# A helical minibinder on the surface of ATG5

Our starting design is a 92-residue minibinder that lays its second and third helices against an ATG5 UblA domain-containing autophagy protein from Colletotrichum.

Here is the target: MDSIPQTLWDAKVPLHITHPSHPNTPLITSLPRFSYLALLVPRCSAFFRSQVSAFHHEELLLRNLPLGLLVDLYQPSLPWRLTVSDGDSWDISDTFLNCVKEVS

And here is the starting binder: SEMEREIFEAVEELFRRLEERVKRPKSLEEVLDELENLTNQVFRVLVRAFKKYRVLSEEEKRLYMDIVMRVLAMTEAFQREQVREFLRRKSS

Computed backbone of the complex, before any changes:
């Protein structure tokens, strides 16, 4: 079985994530282009002490698409400044995140 | 492995079905809806396999994670191509 090429992991998108209730306390991270913002939901929820369920570019609710595709669509300045919001999450994403968390 | 084969076959079938559906898209928004639904379907394939094969040992977890990463990379490449194809058709 071949491992994932290092070039895929080296192509990371830098993110600057804020919660409206804590605007001066950003979560600074990066993800590969093939990853999803949904994978950050547990980390964001813990960091902001809220039930994070969605990400916004400016005021636009971002779809559950690969991060790289979102970057291509919106062409943001880097690091990409995102805002999170609370509420119901993507249900299938939560189940998937639990599977990934258990194996890591 | 049987898990790997089952996952890739299911994901590739999802791609084929999406290609058929987007031959008749009404708008970019509708294409993005299809791509977002594909993301959810791929996640379901991965979750079902995790549960079916009872991924427990450290070796099984490493195999599963390797498969996950490869599937996510493949899905992103596929979705990016679908957007590019859509934009190409609109410009012609």
């Amino acid at each position: 079985m071949d491992s994932i090429p290092q070039t895929l992991w080296d192509a990371k998108v830098p993110l600057h994530i804020t919660h409206p209730s804590h605007p001066n306390t950003p979560l600074i991270t990066s993800l590969p282009r093939f990853s999803y913002l949904a994978l950050l939901v547990p980390r964001c929820s813990a960091f902001f002490r809220s039930q994070v369920s969605a990400f916004h570019h400016e005021e636009l609710l971002l779809r559950n698409l690969p991060l790289g595709l979102l970057v291509d669509l919106y062409q943001p300045s880097l690091p990409w400044r995102l805002t999170v919001s609370d509420g119901d999450s993507w249900d299938i994403s939560d189940t998937f995140l639990n599977c990934v968390k258990e194996v890591s | 492995s049987e898990m790997e084969r089952e996952i890739f076959e299911a994901v590739e079938e999802l791609f084929r079905r999406l290609e058929e559906r987007v031959k008749r898209p009404k708008s970019l928004e509708e294409v993005l809806d299809e791509l977002e639904n594909l993301t959810n379907q791929v996640f379901r394939v991965l979750v079902r396999a995790f549960k079916k094969y009872r991924v427990l040992s450290e070796e099984e977890k490493r195999l599963y994670m390797d498969i996950v990463m490869r599937v996510l990379a493949m899905t992103e490449a596929f979705q990016r191509e679908q957007v590019r194809e859509f934009l190409r058709r609109k410009s012609s």

Every structure and outcome we discuss is computed, not measured.

Helix 2 presents acidic side chains to target R63, passes target Y36, and reaches a hydrophobic stretch from F96 to V103. Helix 3 runs back toward target F34 and P66. We compare each new design with the best so far, which we call the working design.

## The rim and the surface around target Y36

If R44Q+K61E is applied to the binder, predicted binding stays about flat. Binder R44 rests on target I92, while binder K61 touches target V103 and hydrogen-bonds to the backbone of E102. Neither replacement holds a steady contact, which suggests these interactions contribute little.

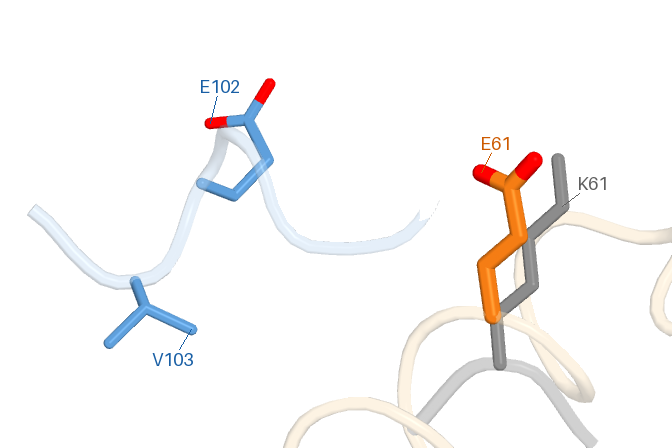
Here is K61E beside target E102 and V103, with the old side chain gray, the new one orange and target residues blue. Each close-up shows one of several predicted models, with close polar atoms joined by dashes; the text goes by what most predictions agree on, which may be fewer bonds.

Next is T39R+Y64Q, and modelled affinity is maintained. Arginine keeps threonine's contact with target Y36 and its hydrogen bond to the N64 backbone, while binder Q64 lets go of target V103. We stay with the starting design.

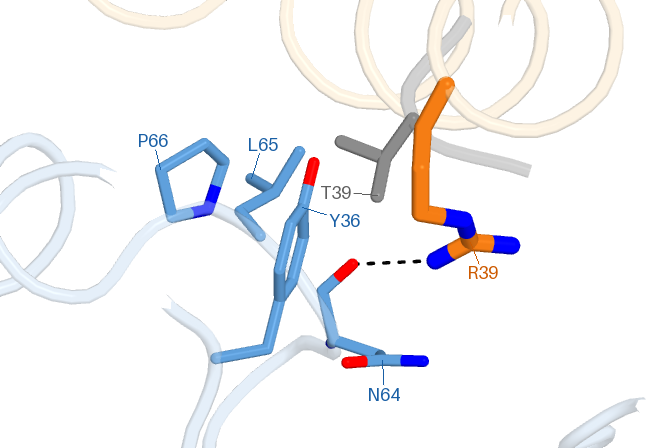
We see T39R among target Y36, N64, L65 and P66.

Variant T39N+L72F behaves as an improved binder in the prediction. Binder N39 keeps the backbone bond to target N64 and adds a hydrogen bond to Y36. Where leucine touches only target Y36, phenylalanine also reaches target F34, L39 and F96, plausibly filling a hydrophobic hollow. Either mutation could be responsible, and both enter the working design.

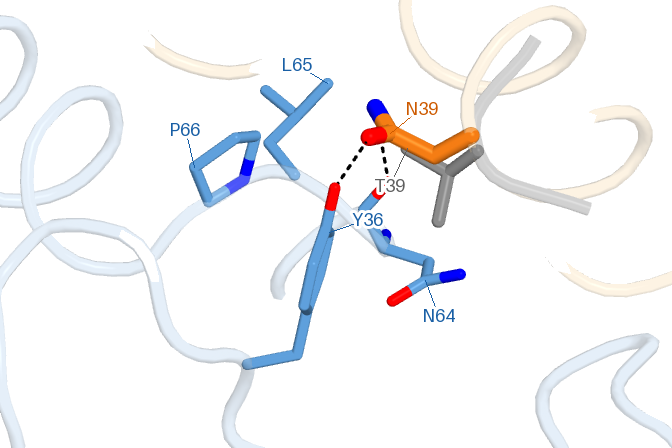
This view shows T39N with target Y36, N64, L65 and P66.

## Target R63 and the aromatic center

If L32F+D33S is tested, it is expected to come out behind the working design. Binder F32 keeps leucine's contact with target L73 but trades R63 for L65, and serine cannot replace aspartate's salt bridge to R63. Farther off, binder E76 loses its bridge to target R33. Those missing charge pairs may explain the decline.

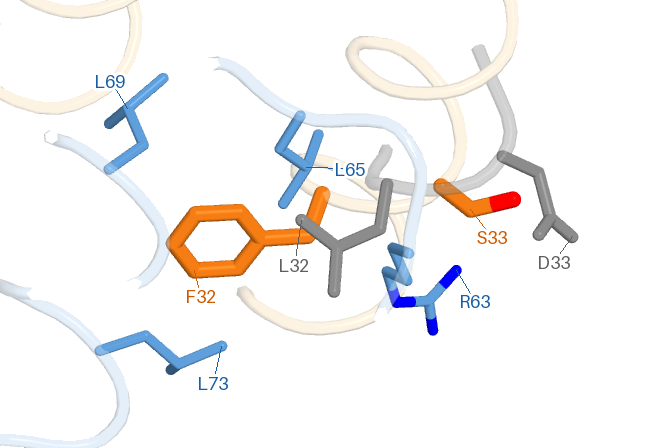
L32F+D33S appears beside target R63, L65, L69 and L73.

N39F+F72Y seems to diminish predicted affinity sharply. No reliable pose emerges, so we can reason only from the old contacts. Phenylalanine lacks the amide that suits binder N39 to target Y36 and N64, and tyrosine brings a hydroxyl into largely nonpolar surroundings. Either could be costly.

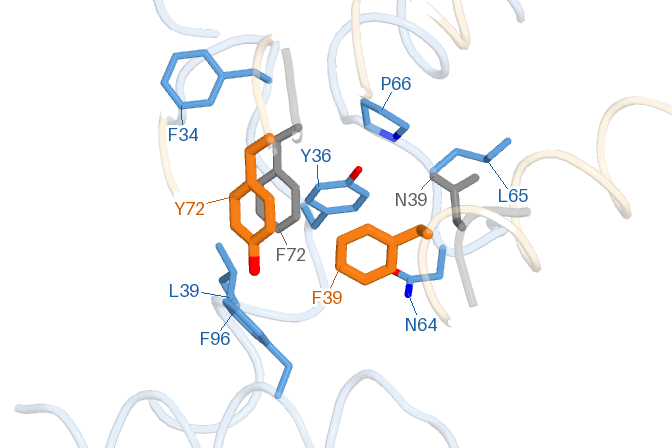
Around N39F+F72Y we see target F34, Y36, L39, N64 and F96.

Apply L32F+F43R, and computed binding goes down. This time binder F32 retains both target R63 and L73. Binder F43, however, lies against target Y36, I92 and F96, and arginine keeps only F96. A charge probably fits this greasy surface poorly, though L32F may share the blame.

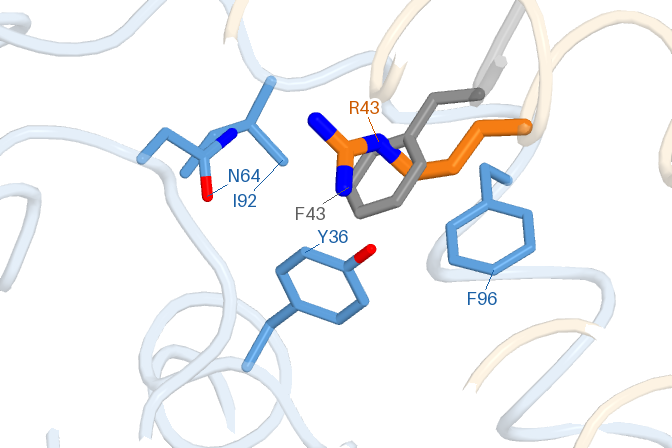
F43R is drawn with target Y36, N64, I92 and F96.

## The surfaces at target F34 and F96

Now V47A+A73Q, and predicted affinity improves. Valine's contacts with target T95 and F96 give way to a faint touch of alanine on S93. Binder Q73 stays on target F34 and loses I4. The contacts do not explain this gain, but we carry both mutations forward.

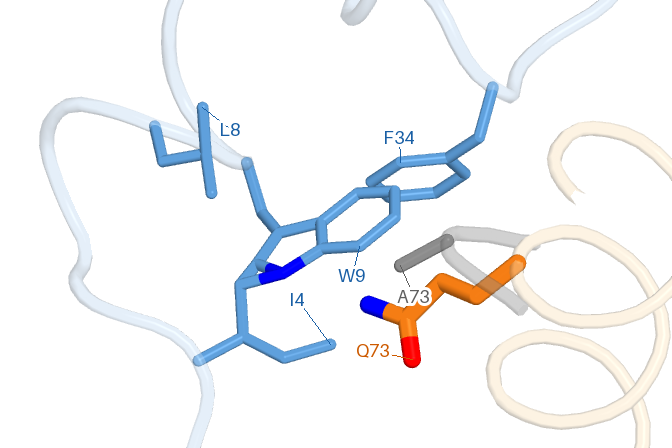
Here A73Q sits near target I4, L8, W9 and F34.

Variant D33S+E76A is modelled as roughly equivalent to the working design. Serine again gives up a salt bridge to target R63, but binder E36 forms one, perhaps compensating. Binder A76 keeps target F34 and P66 and adds W9. We adopt neither mutation.

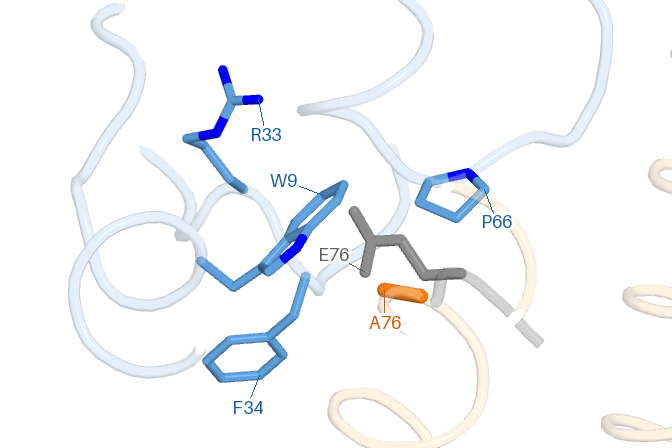
E76A is shown among target W9, R33, F34 and P66.

If we test F43R+Q73L, the prediction puts it far behind the working design. Binder L73 still touches target F34, but binder R43 exchanges target Y36 and I92 for F96, and binder N40 loses a hydrogen bond to target N64. Both designs containing F43R fare badly, which points toward the arginine without isolating it.

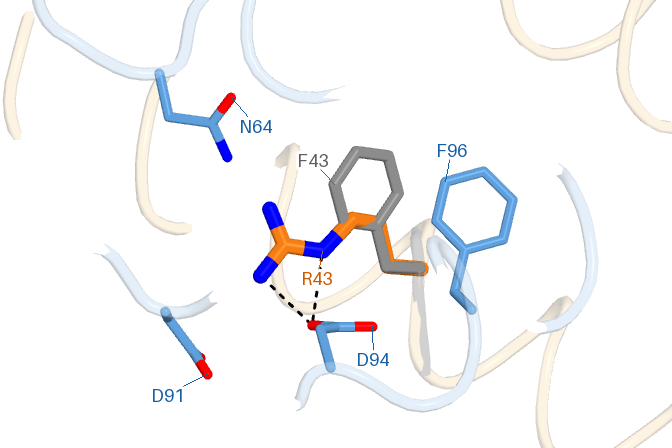
With the old binder laid onto the new pose, F43R appears near target N64, D91, D94 and F96.

E58R+F72W appears to lower computed affinity. Arginine removes a negative charge near target E102 but finds no lasting partner. Tryptophan keeps target F34, Y36 and L39 while losing F96, so the larger ring may span this hollow less well than phenylalanine.

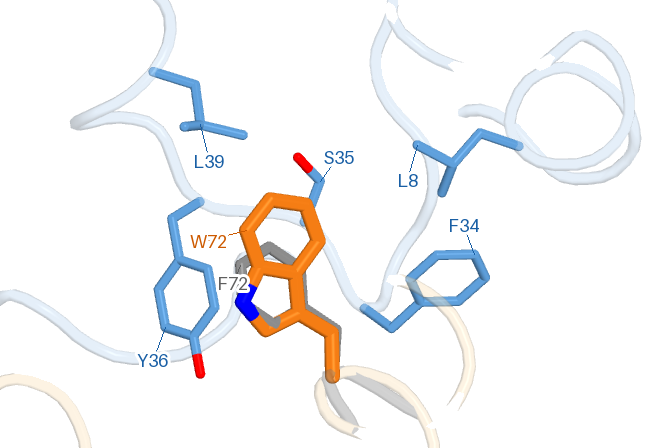
F72W is shown with target L8, F34, Y36 and L39, the old binder overlaid on the new pose.

## The target loop from R63 to P66

If E36N+V68I+E76Y is applied, predicted binding goes up. Binder N36 preserves glutamate's contacts with target R63 and N64, while binder I68 only grazes target F96, where valine sits more closely. Binder Y76 keeps target F34 and P66, extends to G68 and R33, and hydrogen-bonds to R33. That broader coverage is a tempting explanation, but the mutations arrive together, and all three join the working design.

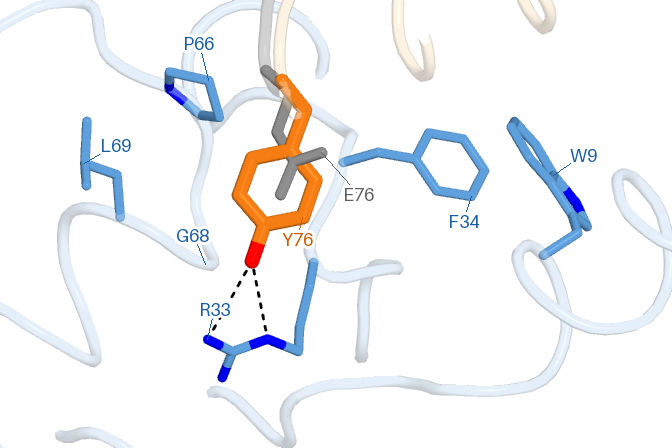
We see E76Y with target R33, F34, P66 and G68.

Then comes N36E+Q79M, and modelled affinity worsens. Glutamate adds a salt bridge to target R63, and methionine touches target P66 as glutamine does. Meanwhile binder N39 packs less against target N64, and binder F43 loses target A38. The cause is unclear, but an extra salt bridge evidently guarantees nothing.

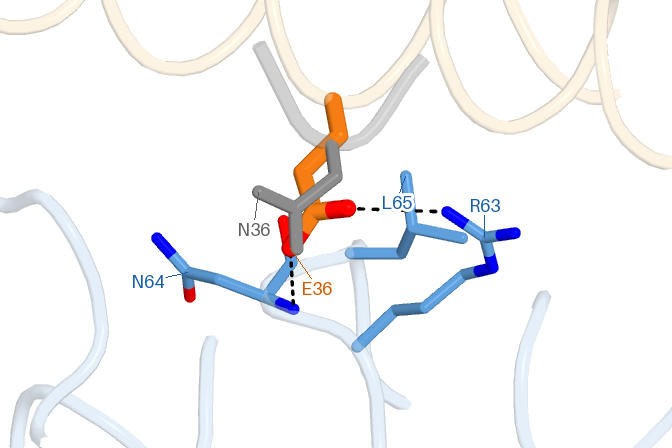
N36E lies beside target R63, N64 and L65.

Variant E29K+A47P+Y76L behaves as a severely compromised binder in the prediction, with no dependable pose. Each mutation is suspect. Lysine reverses a charge paired with target R63, proline may disrupt helix 2 where it meets target T95 and F96, and leucine removes the ring lying across target R33, F34 and P66.

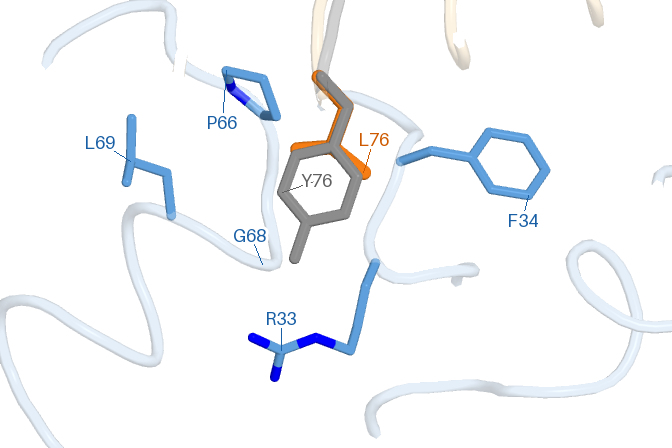
With the variant laid onto the earlier pose, Y76L appears among target R33, F34, P66, G68 and L69.

## The face of helix 3

If L46Q+F72V is tested, it is expected to fall far behind the working design. Polar glutamine all but loses leucine's contact with target F96. Binder V72 keeps target F96 but leaves Y36 and L39 for W9 and V100. The whole binder shifts, and its N36 no longer rests on target R63 and N64. Hydrophobic bulk here probably helps hold the pose.

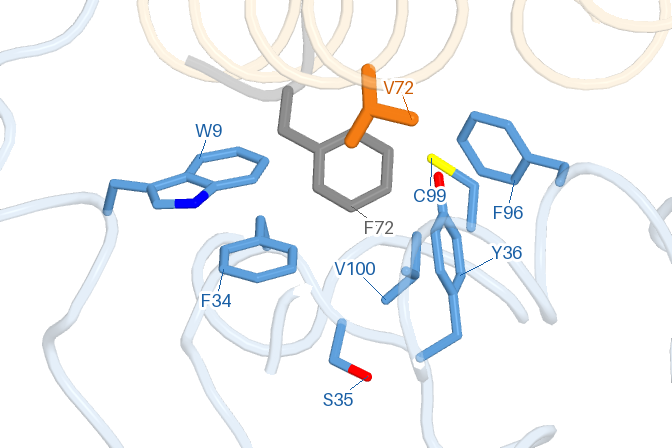
F72V is drawn with target W9, F34, Y36, F96 and V100.

Y76F+V83M seems to leave predicted affinity intact. Phenylalanine loses the hydrogen bond to target R33 but keeps all of tyrosine's packing and adds target L69, which methionine touches just as valine does. The hydroxyl therefore looks dispensable. The working design stays as it is.

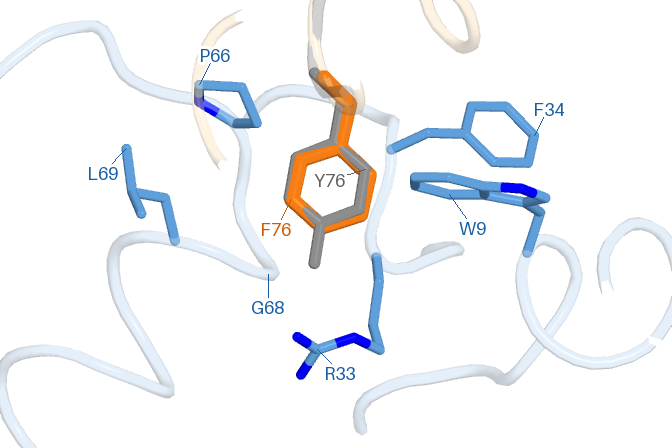
This view places Y76F among target R33, F34, P66, G68 and L69.

Apply L32M+Y76L, and computed binding drops steeply, leaving no trustworthy pose to inspect. Flexible methionine replaces the leucine lying on target R63 and L73, and binder position 76 loses its ring. Branched leucine may fit that site poorly. Yet glutamate and alanine both permit a pose there in earlier designs, so ring loss alone is an incomplete explanation.

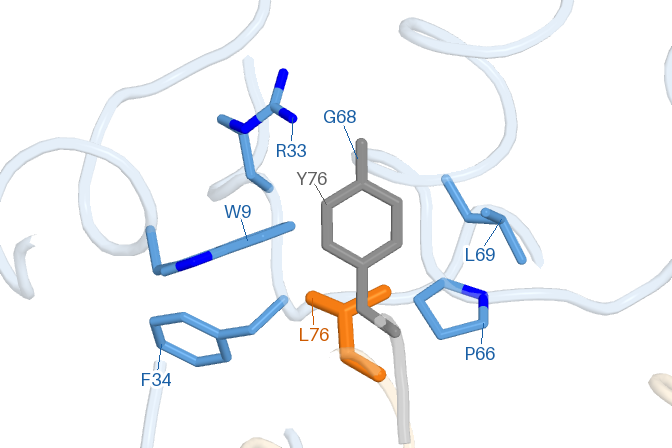
Y76L is shown beside target R33, F34, P66, G68 and L69.

## The whole interface

Our best design carries E36N+T39N+V47A+V68I+L72F+A73Q+E76Y. It is predicted to bind far better than the start, with a confidently modelled interface.

Here is its sequence: SEMEREIFEAVEELFRRLEERVKRPKSLEEVLDELNNLNNQVFRVLARAFKKYRVLSEEEKRLYMDIIMRVFQMTYAFQREQVREFLRRKSS

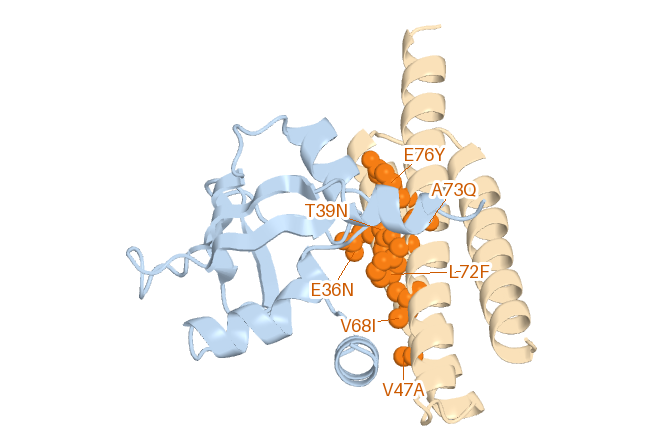
The final complex shows the target in pale blue and the binder in pale orange, with mutated side chains as orange spheres.

So what does this target want? At the center, the predictions favor phenylalanines at binder positions 43 and 72 against target Y36 and F96, supported by binder L46. Beside them, they favor small amides at binder positions 36 and 39, which hydrogen-bond to the backbone of target N64. At binder position 76, tyrosine or phenylalanine suits the surface around target F34 and P66. The favored design also surrounds target R63 with binder E29, L32 and D33, and carries A47 and Q73 for reasons that remain unclear.

The predictions disfavor designs with arginine at binder position 43, leucine at 76, a replacement for L32, or valine, tyrosine or tryptophan at 72. They also caution against a bulky ring at 39, a polar residue at 46, proline at 47 and a positive charge at 29. Each warning comes from combined mutations, so each is an inference. Overall, they favor well-fitted rings and neutral hydrogen bonds over added charge.